Scientist: How does a binder grip a site where small nonpolar patches lie among serines and charges of both signs? That is the problem posed by MJ0905, an uncharacterized protein from Methanocaldococcus jannaschii.

The target sequence is: MSLAFIDPMIIRSLNKSKLRKKILYLLYKMYPHGIYLSEISRRVRSDPSNVLGCLKGMNGRYNGHFSLIELGLVECVERGGVKIYKLTDYGKKIVEVLKDQDSDFIESLRW

The starting minibinder, 92 residues long, is: MSDDEILDKLIGLLKELAKNPDDPKVQKKILKEVKKLAKKVKDPEEFLKKFGKERKKVEDDDYSPKSEDVREIIEARIDSVAYVLEEYFANN

The two are predicted to dock like this:
């Protein structure tokens, strides 16, 4: 898949939010496993309310931009009453295309 | 102060977190207090076991309607308390 075939809405949404990119690349590192909201929040060093807004799109927080789940990049899986967020197969393919142009940003992340 | 008294103070802090799910400043303040309390705990293993049971009561308390998203945020904030306790006990 080349960059030219990525939905422009995905590109626009990710370019306006460093937090969305941080979450996306964290979940790529963990793929195919998912992680909890609290662990995402701790690793990206952002409040769980902001992280959940990026994942699910809480009330007006992103001013009409689609969330990572709405973009089809992330899914929520519930196991034993616990919610786990993981990259979809589609999300993995998107990240594999985007990571080459985001190499400086990815290198700046300190996991 | 006994470990049970420390636990009671901690549960009060968890209730404050649950009442202020939208305020990161409340969380930061409370995590500082949790670090102070962790230093006073004498039996960490038993304390963590009791904390696990008591936190569930705070998370499951339905004395006011909350959305699924708000409940998830409250759980994540209480997880942060558990992380601070576990990290302190692992390093001391």
């Amino acid at each position: 898949m080349s960059l030219a075939f990525i939905d422009p809405m995905i590109i626009r949404s990710l370019n306006k939010s460093k937090l969305r990119k941080k979450i996306l690349y964290l979940l790529y590192k963990m793929y195919p496993h998912g992680i909890y909201l609290s662990e995402i929040s701790r690793r990206v060093r952002s409040d769980p309310s902001n992280v959940l807004g990026c994942l699910k799109g809480m009330n007006g927080r992103y001013n009409g931009h689609f969330s990572l789940i709405e973009l089809g990049l992330v899914e929520c899986v519930e196991r034993g009453g616990v919610k786990i967020y993981k990259l979809t197969d589609y999300g993995k393919k998107i990240v594999e295309v985007l990571k080459d142009q985001d190499s400086d940003f990815i290198e700046s992340l300190r996991w | 102060m006994s470990d049970d008294e420390i636990l009671d103070k901690l549960i009060g802090l968890l209730k404050e977190l649950a009442k202020n799910p939208d305020d990161p400043k409340v969380q930061k303040k409370i995590l500082k207090e949790v670090k102070k309390l962790a230093k006073k705990v004498k039996d960490p293993e038993e304390f963590l076991k009791k904390f696990g049971k008591e936190r569930k009561k705070v998370e499951d308390d339905d004395y006011s309607p909350k959305s699924e998203d708000v409940r998830e945020i409250i759980e994540a904030r209480i997880d942060s308390v558990a992380y601070v306790l576990e990290e302190y006990f692992a390093n001391n």

Colleague: It has to match both shape and charge, here mainly through helix 4. Binder I73 rests against target S49, L52 and M58, and binder A76 against target L37, S38 and P48. Around them, salt bridges join binder E68 to target K83, binder D69 and E72 to target K56, and binder R77 to target D47. All these structures are computed, and the outcomes drawn from them are predictions, not measurements.

Scientist: Call the best design so far the template. What does the mutation I73L do in the first trial?

Colleague: The modelled interaction is about as strong as before, so the template stays. Leucine keeps target S49 but trades L52 and M58 for P48. A similarly sized nonpolar side chain seems to fit without adding anything.

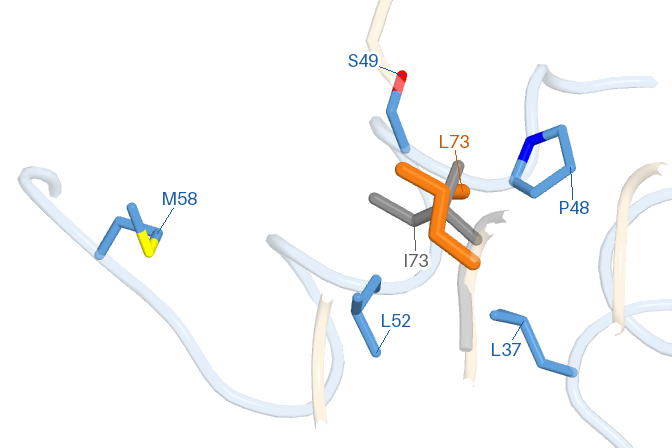
Binder I73L, with the old side chain in gray, the new in orange, and target L37, P48, S49, L52 and M58 in blue. In every panel, a dashed line is a polar contact in that particular model; a bond that most other predictions lack is treated as absent in the text.

Scientist: What about E72F/D79L?

Colleague: The predicted effect is negative. Binder E72 loses its salt bridge to target K56 and hydrogen bond to Y85, and binder D79 its hydrogen bond to target S38. The binder sits elsewhere, its F72 against target R12 and its L79 against target I6, V97 and L98. The polar contacts probably help specify the original placement.

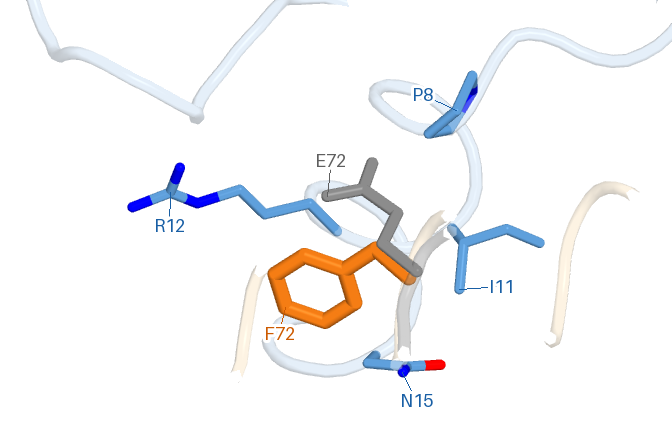
E72F near target P8, I11, R12 and N15, with the old binder overlaid on the new pose.

Scientist: And L10I/D22H/V26A?

Colleague: The modelled interface deteriorates sharply. None of these positions has a steady target contact in the template, and the new histidine only grazes target S49 and M58. Elsewhere, binder D79 loses its hydrogen bond to target S38, and binder Y83 leaves target R42. No single mutation can be blamed.

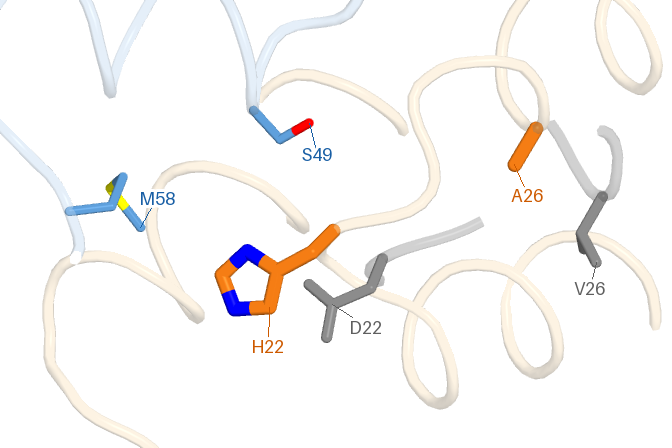
D22H and V26A with target S49 and M58.

Scientist: How does A76Q fare?

Colleague: It is expected to reduce affinity greatly. Alanine nestles against target L37, S38 and P48, whereas with glutamine the binder cannot be placed reliably. I infer that a space suited to a methyl group cannot take a longer, polar side chain.

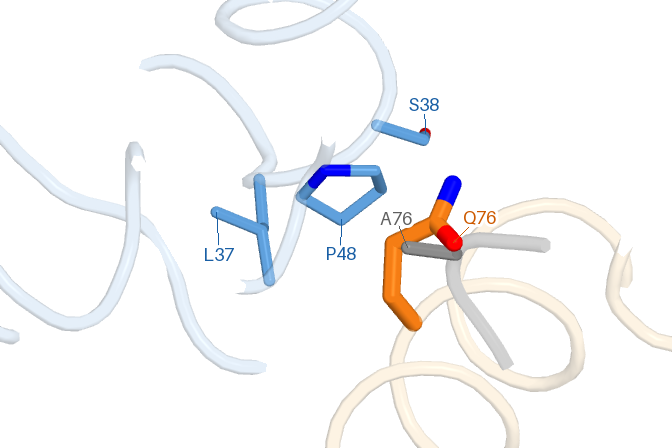
A76Q with target L37, S38 and P48.

Scientist: What happens with V26A alone?

Colleague: The modelled interface improves slightly, and this becomes the template. Valine has no steady target contact, and alanine just brushes target D47. Binder P24 leaves D47, but binder Q27 gains hydrogen bonds to target S41 and D47 and lies against P48. The smaller side chain may let helix 2 settle closer.

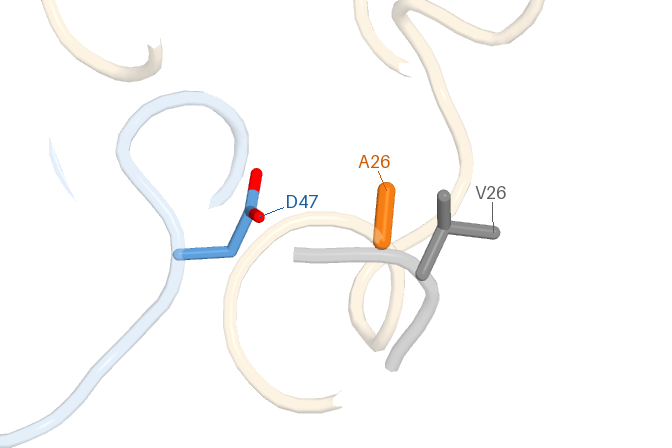
V26A near target D47, with the old binder overlaid on the new pose.

Scientist: And I73L on this template?

Colleague: The predicted effect is neutral again, so isoleucine stays. Leucine keeps target P48, S49 and M58 but loses L52. Binder Y83 gains a hydrogen bond to target R42 while binder Q27 loses its new contacts, so gains and losses may cancel.

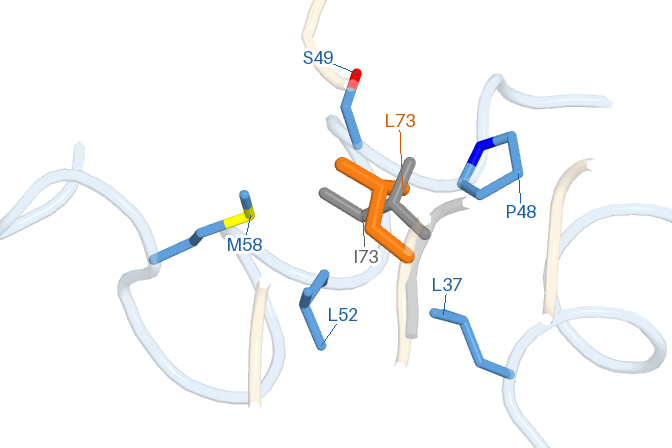
I73L among target L37, P48, S49, L52 and M58.

Scientist: What comes of A76Y/R77I?

Colleague: The modelled interaction gets much weaker, with no dependable placement of the binder. Tyrosine puts a large ring where alanine fits snugly, and isoleucine cannot replace arginine's salt bridge to target D47. Either could be responsible, though crowding would agree with A76Q.

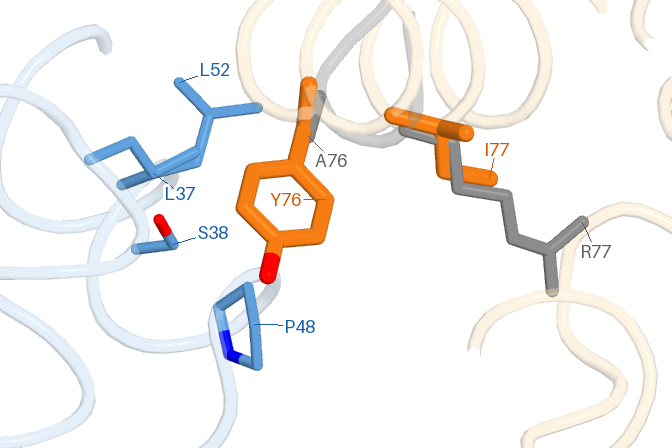
A76Y/R77I near target L37, S38, P48 and L52, with the old binder overlaid on the new pose.

Scientist: How about L10I/S80N?

Colleague: The pair is expected to enhance affinity, and both mutations join the template. Binder position 10 has no steady target contact either way. At 80, serine only skims target S38, while asparagine rests against S38 and R42 and hydrogen bonds to S41 and R42. Its amide reaches farther and can both donate and accept, a plausible explanation, although S80N is not tested alone.

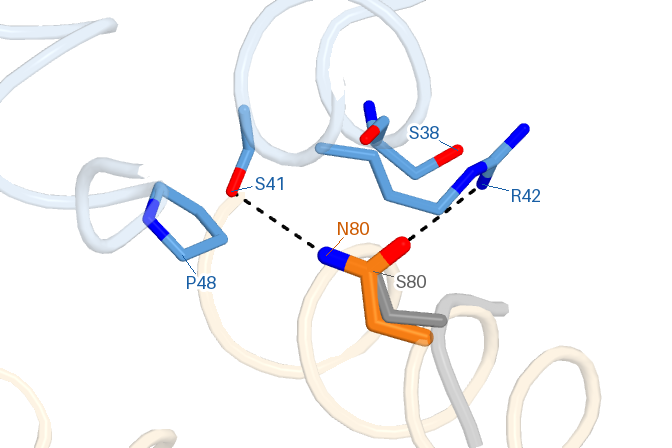
S80N with target S38, S41, R42 and P48.

Scientist: What does G12A/D22H/E87D do?

Colleague: Predicted affinity hardly moves, and the template stands. Binder positions 12 and 87 make no lasting target contact before or after, and the histidine merely grazes target S49. Binder E72 loses a salt bridge to target K83 at no evident cost.

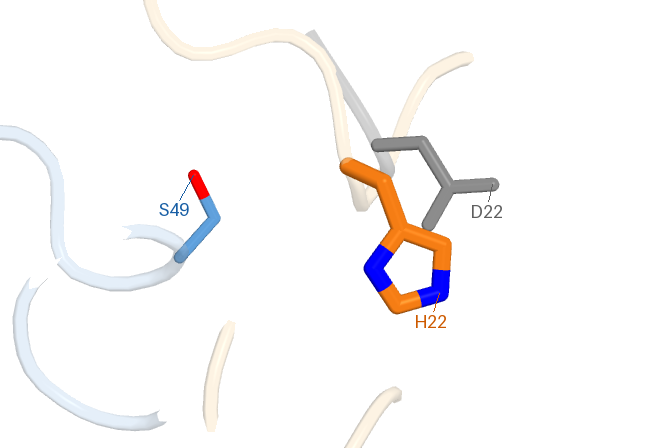
D22H beside target S49.

Scientist: And D69Y/N80Y?

Colleague: The predicted effect is strongly negative. Binder Y69 still touches target L52 and M58, but exchanges the K56 salt bridge for a hydrogen bond to the G57 backbone. Binder Y80 leans on target R42 without asparagine's hydrogen bonds. Aromatic bulk appears to be a poor substitute for these polar pairings.

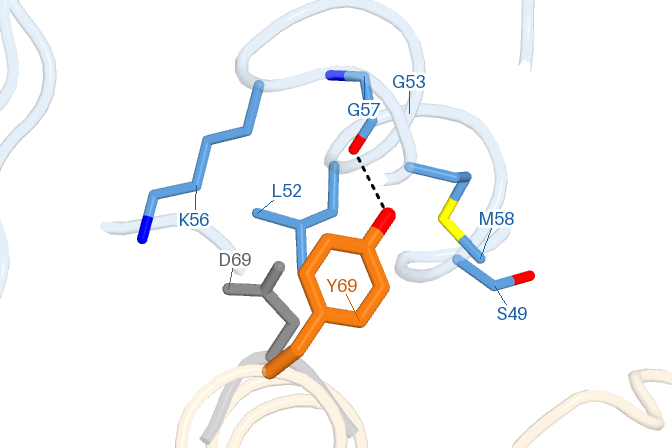
D69Y with target L52, K56, G57, M58 and their neighbours.

Scientist: What about G12A/D22H/V70A?

Colleague: The modelled interaction is essentially unchanged, so nothing carries forward. Binder positions 12 and 70 have no steady target partner in either form. The histidine again brushes target S49, while binder Q27 and N80 lose a little packing.

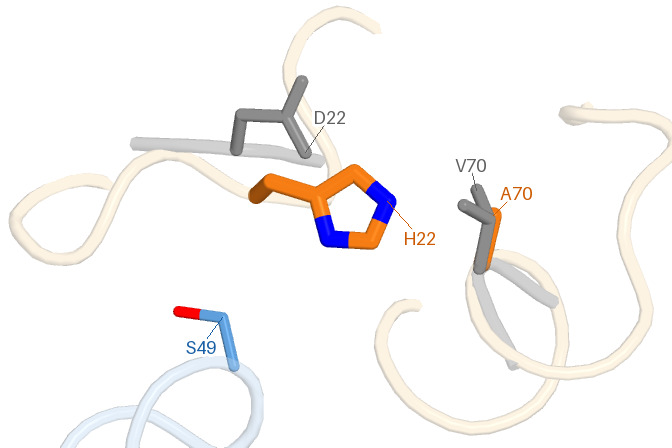
D22H and V70A with target S49.

Scientist: How does A26V/N80G/Y83E turn out?

Colleague: It is expected to reduce affinity substantially. Glycine gives up all of asparagine's contacts and generally destabilizes helices. With valine back, binder Q27 loses its backbone hydrogen bond to target D47 and its contact with P48. Binder E83 gains a salt bridge to target R42, apparently too little to compensate.

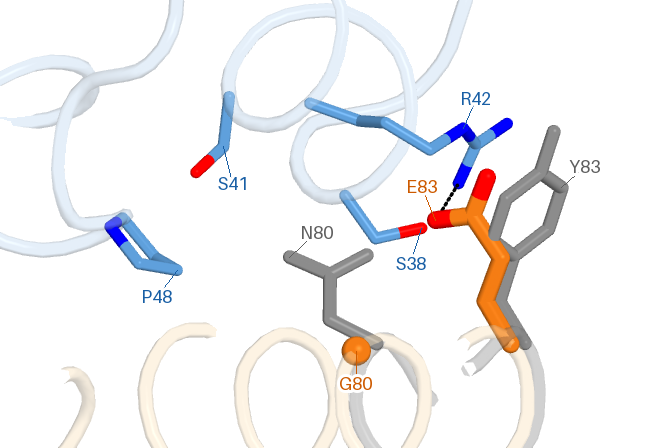
N80G and Y83E with target S38, S41, R42 and P48.

Scientist: And the trial with G12A/P65N/V70A?

Colleague: The modelled interaction gets stronger, and this is the new template. The contacts do not explain it, since none of these positions steadily touches the target before or after. The two alanines are neutral alongside D22H, which hints at the loop mutation P65N without isolating it.

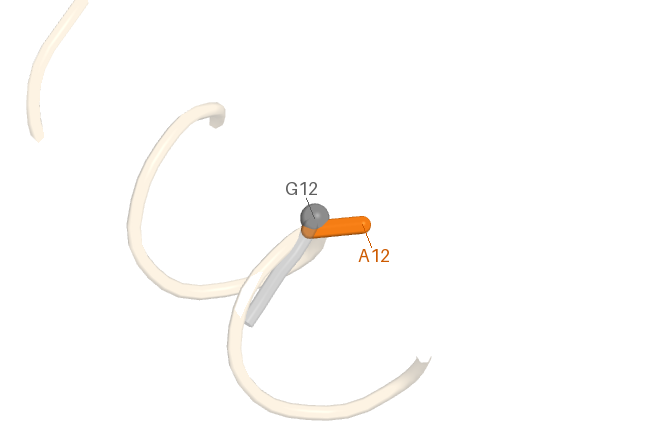
G12A, with no target residue close enough to draw.

Scientist: What follows from R77G/N80A/Y83Q?

Colleague: The modelled interface deteriorates severely, leaving the binder's position uncertain. In the template, binder R77 pairs with target D47, binder N80 hydrogen bonds to target S41 and R42, and binder Y83 lies against R42. Replacing them together probably leaves this stretch of helix 4 unanchored.

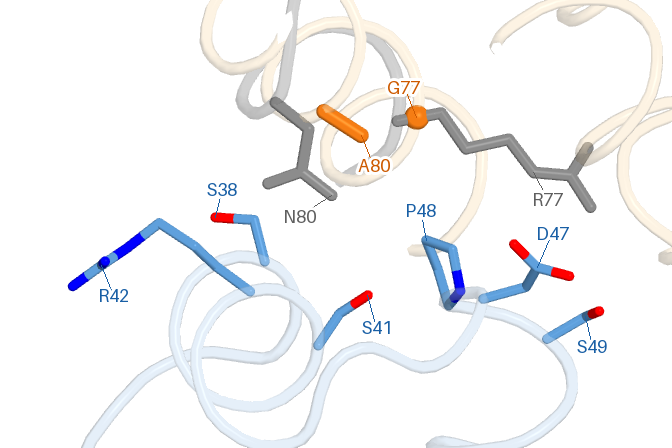
R77G and N80A with target S38, S41, R42, D47, P48 and S49.

Scientist: And from P24K/R77G/N80H?

Colleague: The predicted effect is heavily negative. Lysine turns proline's glancing contact with target N50 into a hydrogen bond. Histidine hydrogen bonds to target S41 and the S38 backbone, but loses R42. Glycine removes the salt bridge to target D47, a likely cost that the new bonds seem unable to cover.

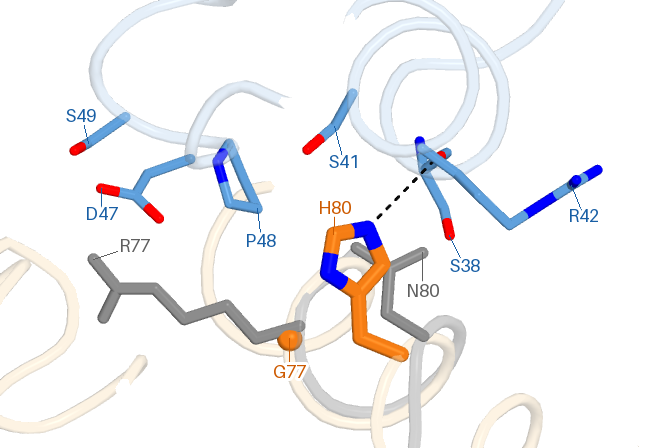
R77G and N80H with target S38, S41, R42, D47, P48 and S49.

Scientist: What does D23K/P24S/N80E give?

Colleague: A much weaker modelled interaction. In the binder's loop, K23 loses aspartate's faint contacts, while S24 settles against target D47. Glutamate forms a salt bridge with target R42 but drops the S41 hydrogen bond, and binder E72 loses its bridges to target K56 and K83. Matching a nearby charge does not guarantee an overall gain.

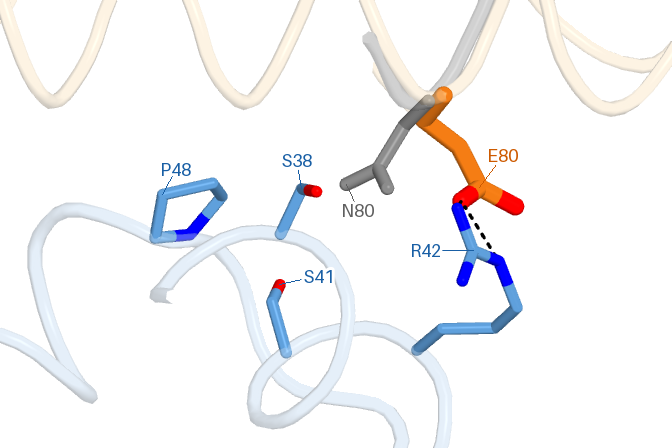
N80E with target S38, S41, R42 and P48.

Scientist: What about D22K?

Colleague: It is expected to reduce affinity sharply, so the template is kept. Aspartate only skims target S49 and M58, and lysine has no steady contact, so direct contacts hardly explain the drop. Binder E72 loses its salt bridge to target K56 and binder Q27 rearranges, suggesting an indirect effect of the charge reversal.

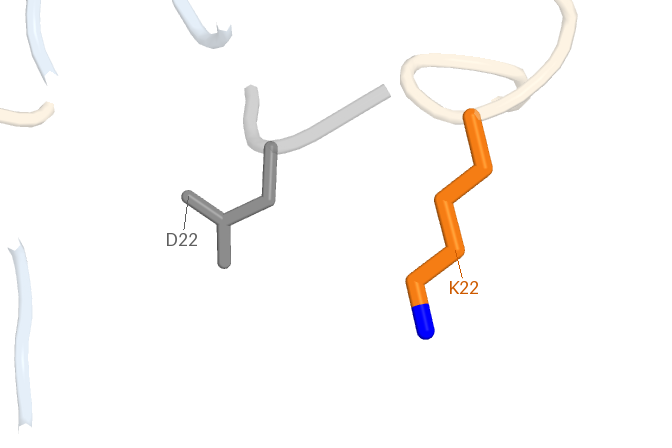
D22K, with the old binder overlaid on the new pose and no target residue close enough to draw.

Scientist: Which design ranks highest overall?

Colleague: The one carrying L10I/G12A/V26A/P65N/V70A/S80N. Its interface is modelled with confidence and predicted to be far better than the starting one.

Its sequence is: MSDDEILDKIIALLKELAKNPDDPKAQKKILKEVKKLAKKVKDPEEFLKKFGKERKKVEDDDYSNKSEDAREIIEARIDNVAYVLEEYFANN

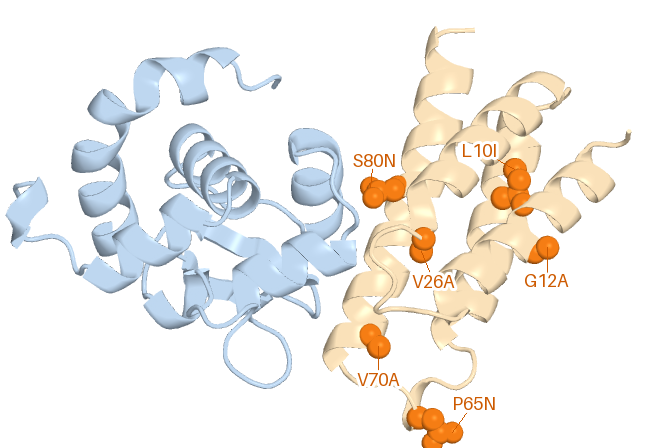
The final complex, with the target pale blue, the binder pale orange and side chains that differ from the start as orange spheres.

Scientist: So what does this target want from a binder?

Colleague: The predictions favor a helix with a compact nonpolar centre: alanine at binder position 76 against target L37, S38 and P48, and isoleucine or leucine at binder 73. On one side they favor acidic binder residues at 68, 69 and 72, facing target K56, K83 and Y85. On the other, they favor binder R77 for target D47, binder D79 beside target S38, binder N80 for target S41 and R42, and binder Y83 against R42. Many of these preferences rest on combined mutations or retained contacts, so they are less certain individually.

Beyond that helix, a small residue at binder 26 seems to help the neighbouring Q27 reach the target. The predictions argue against bulk at binder 76, lysine at binder 22, and trading the helix's polar anchors for hydrophobic side chains or glycine.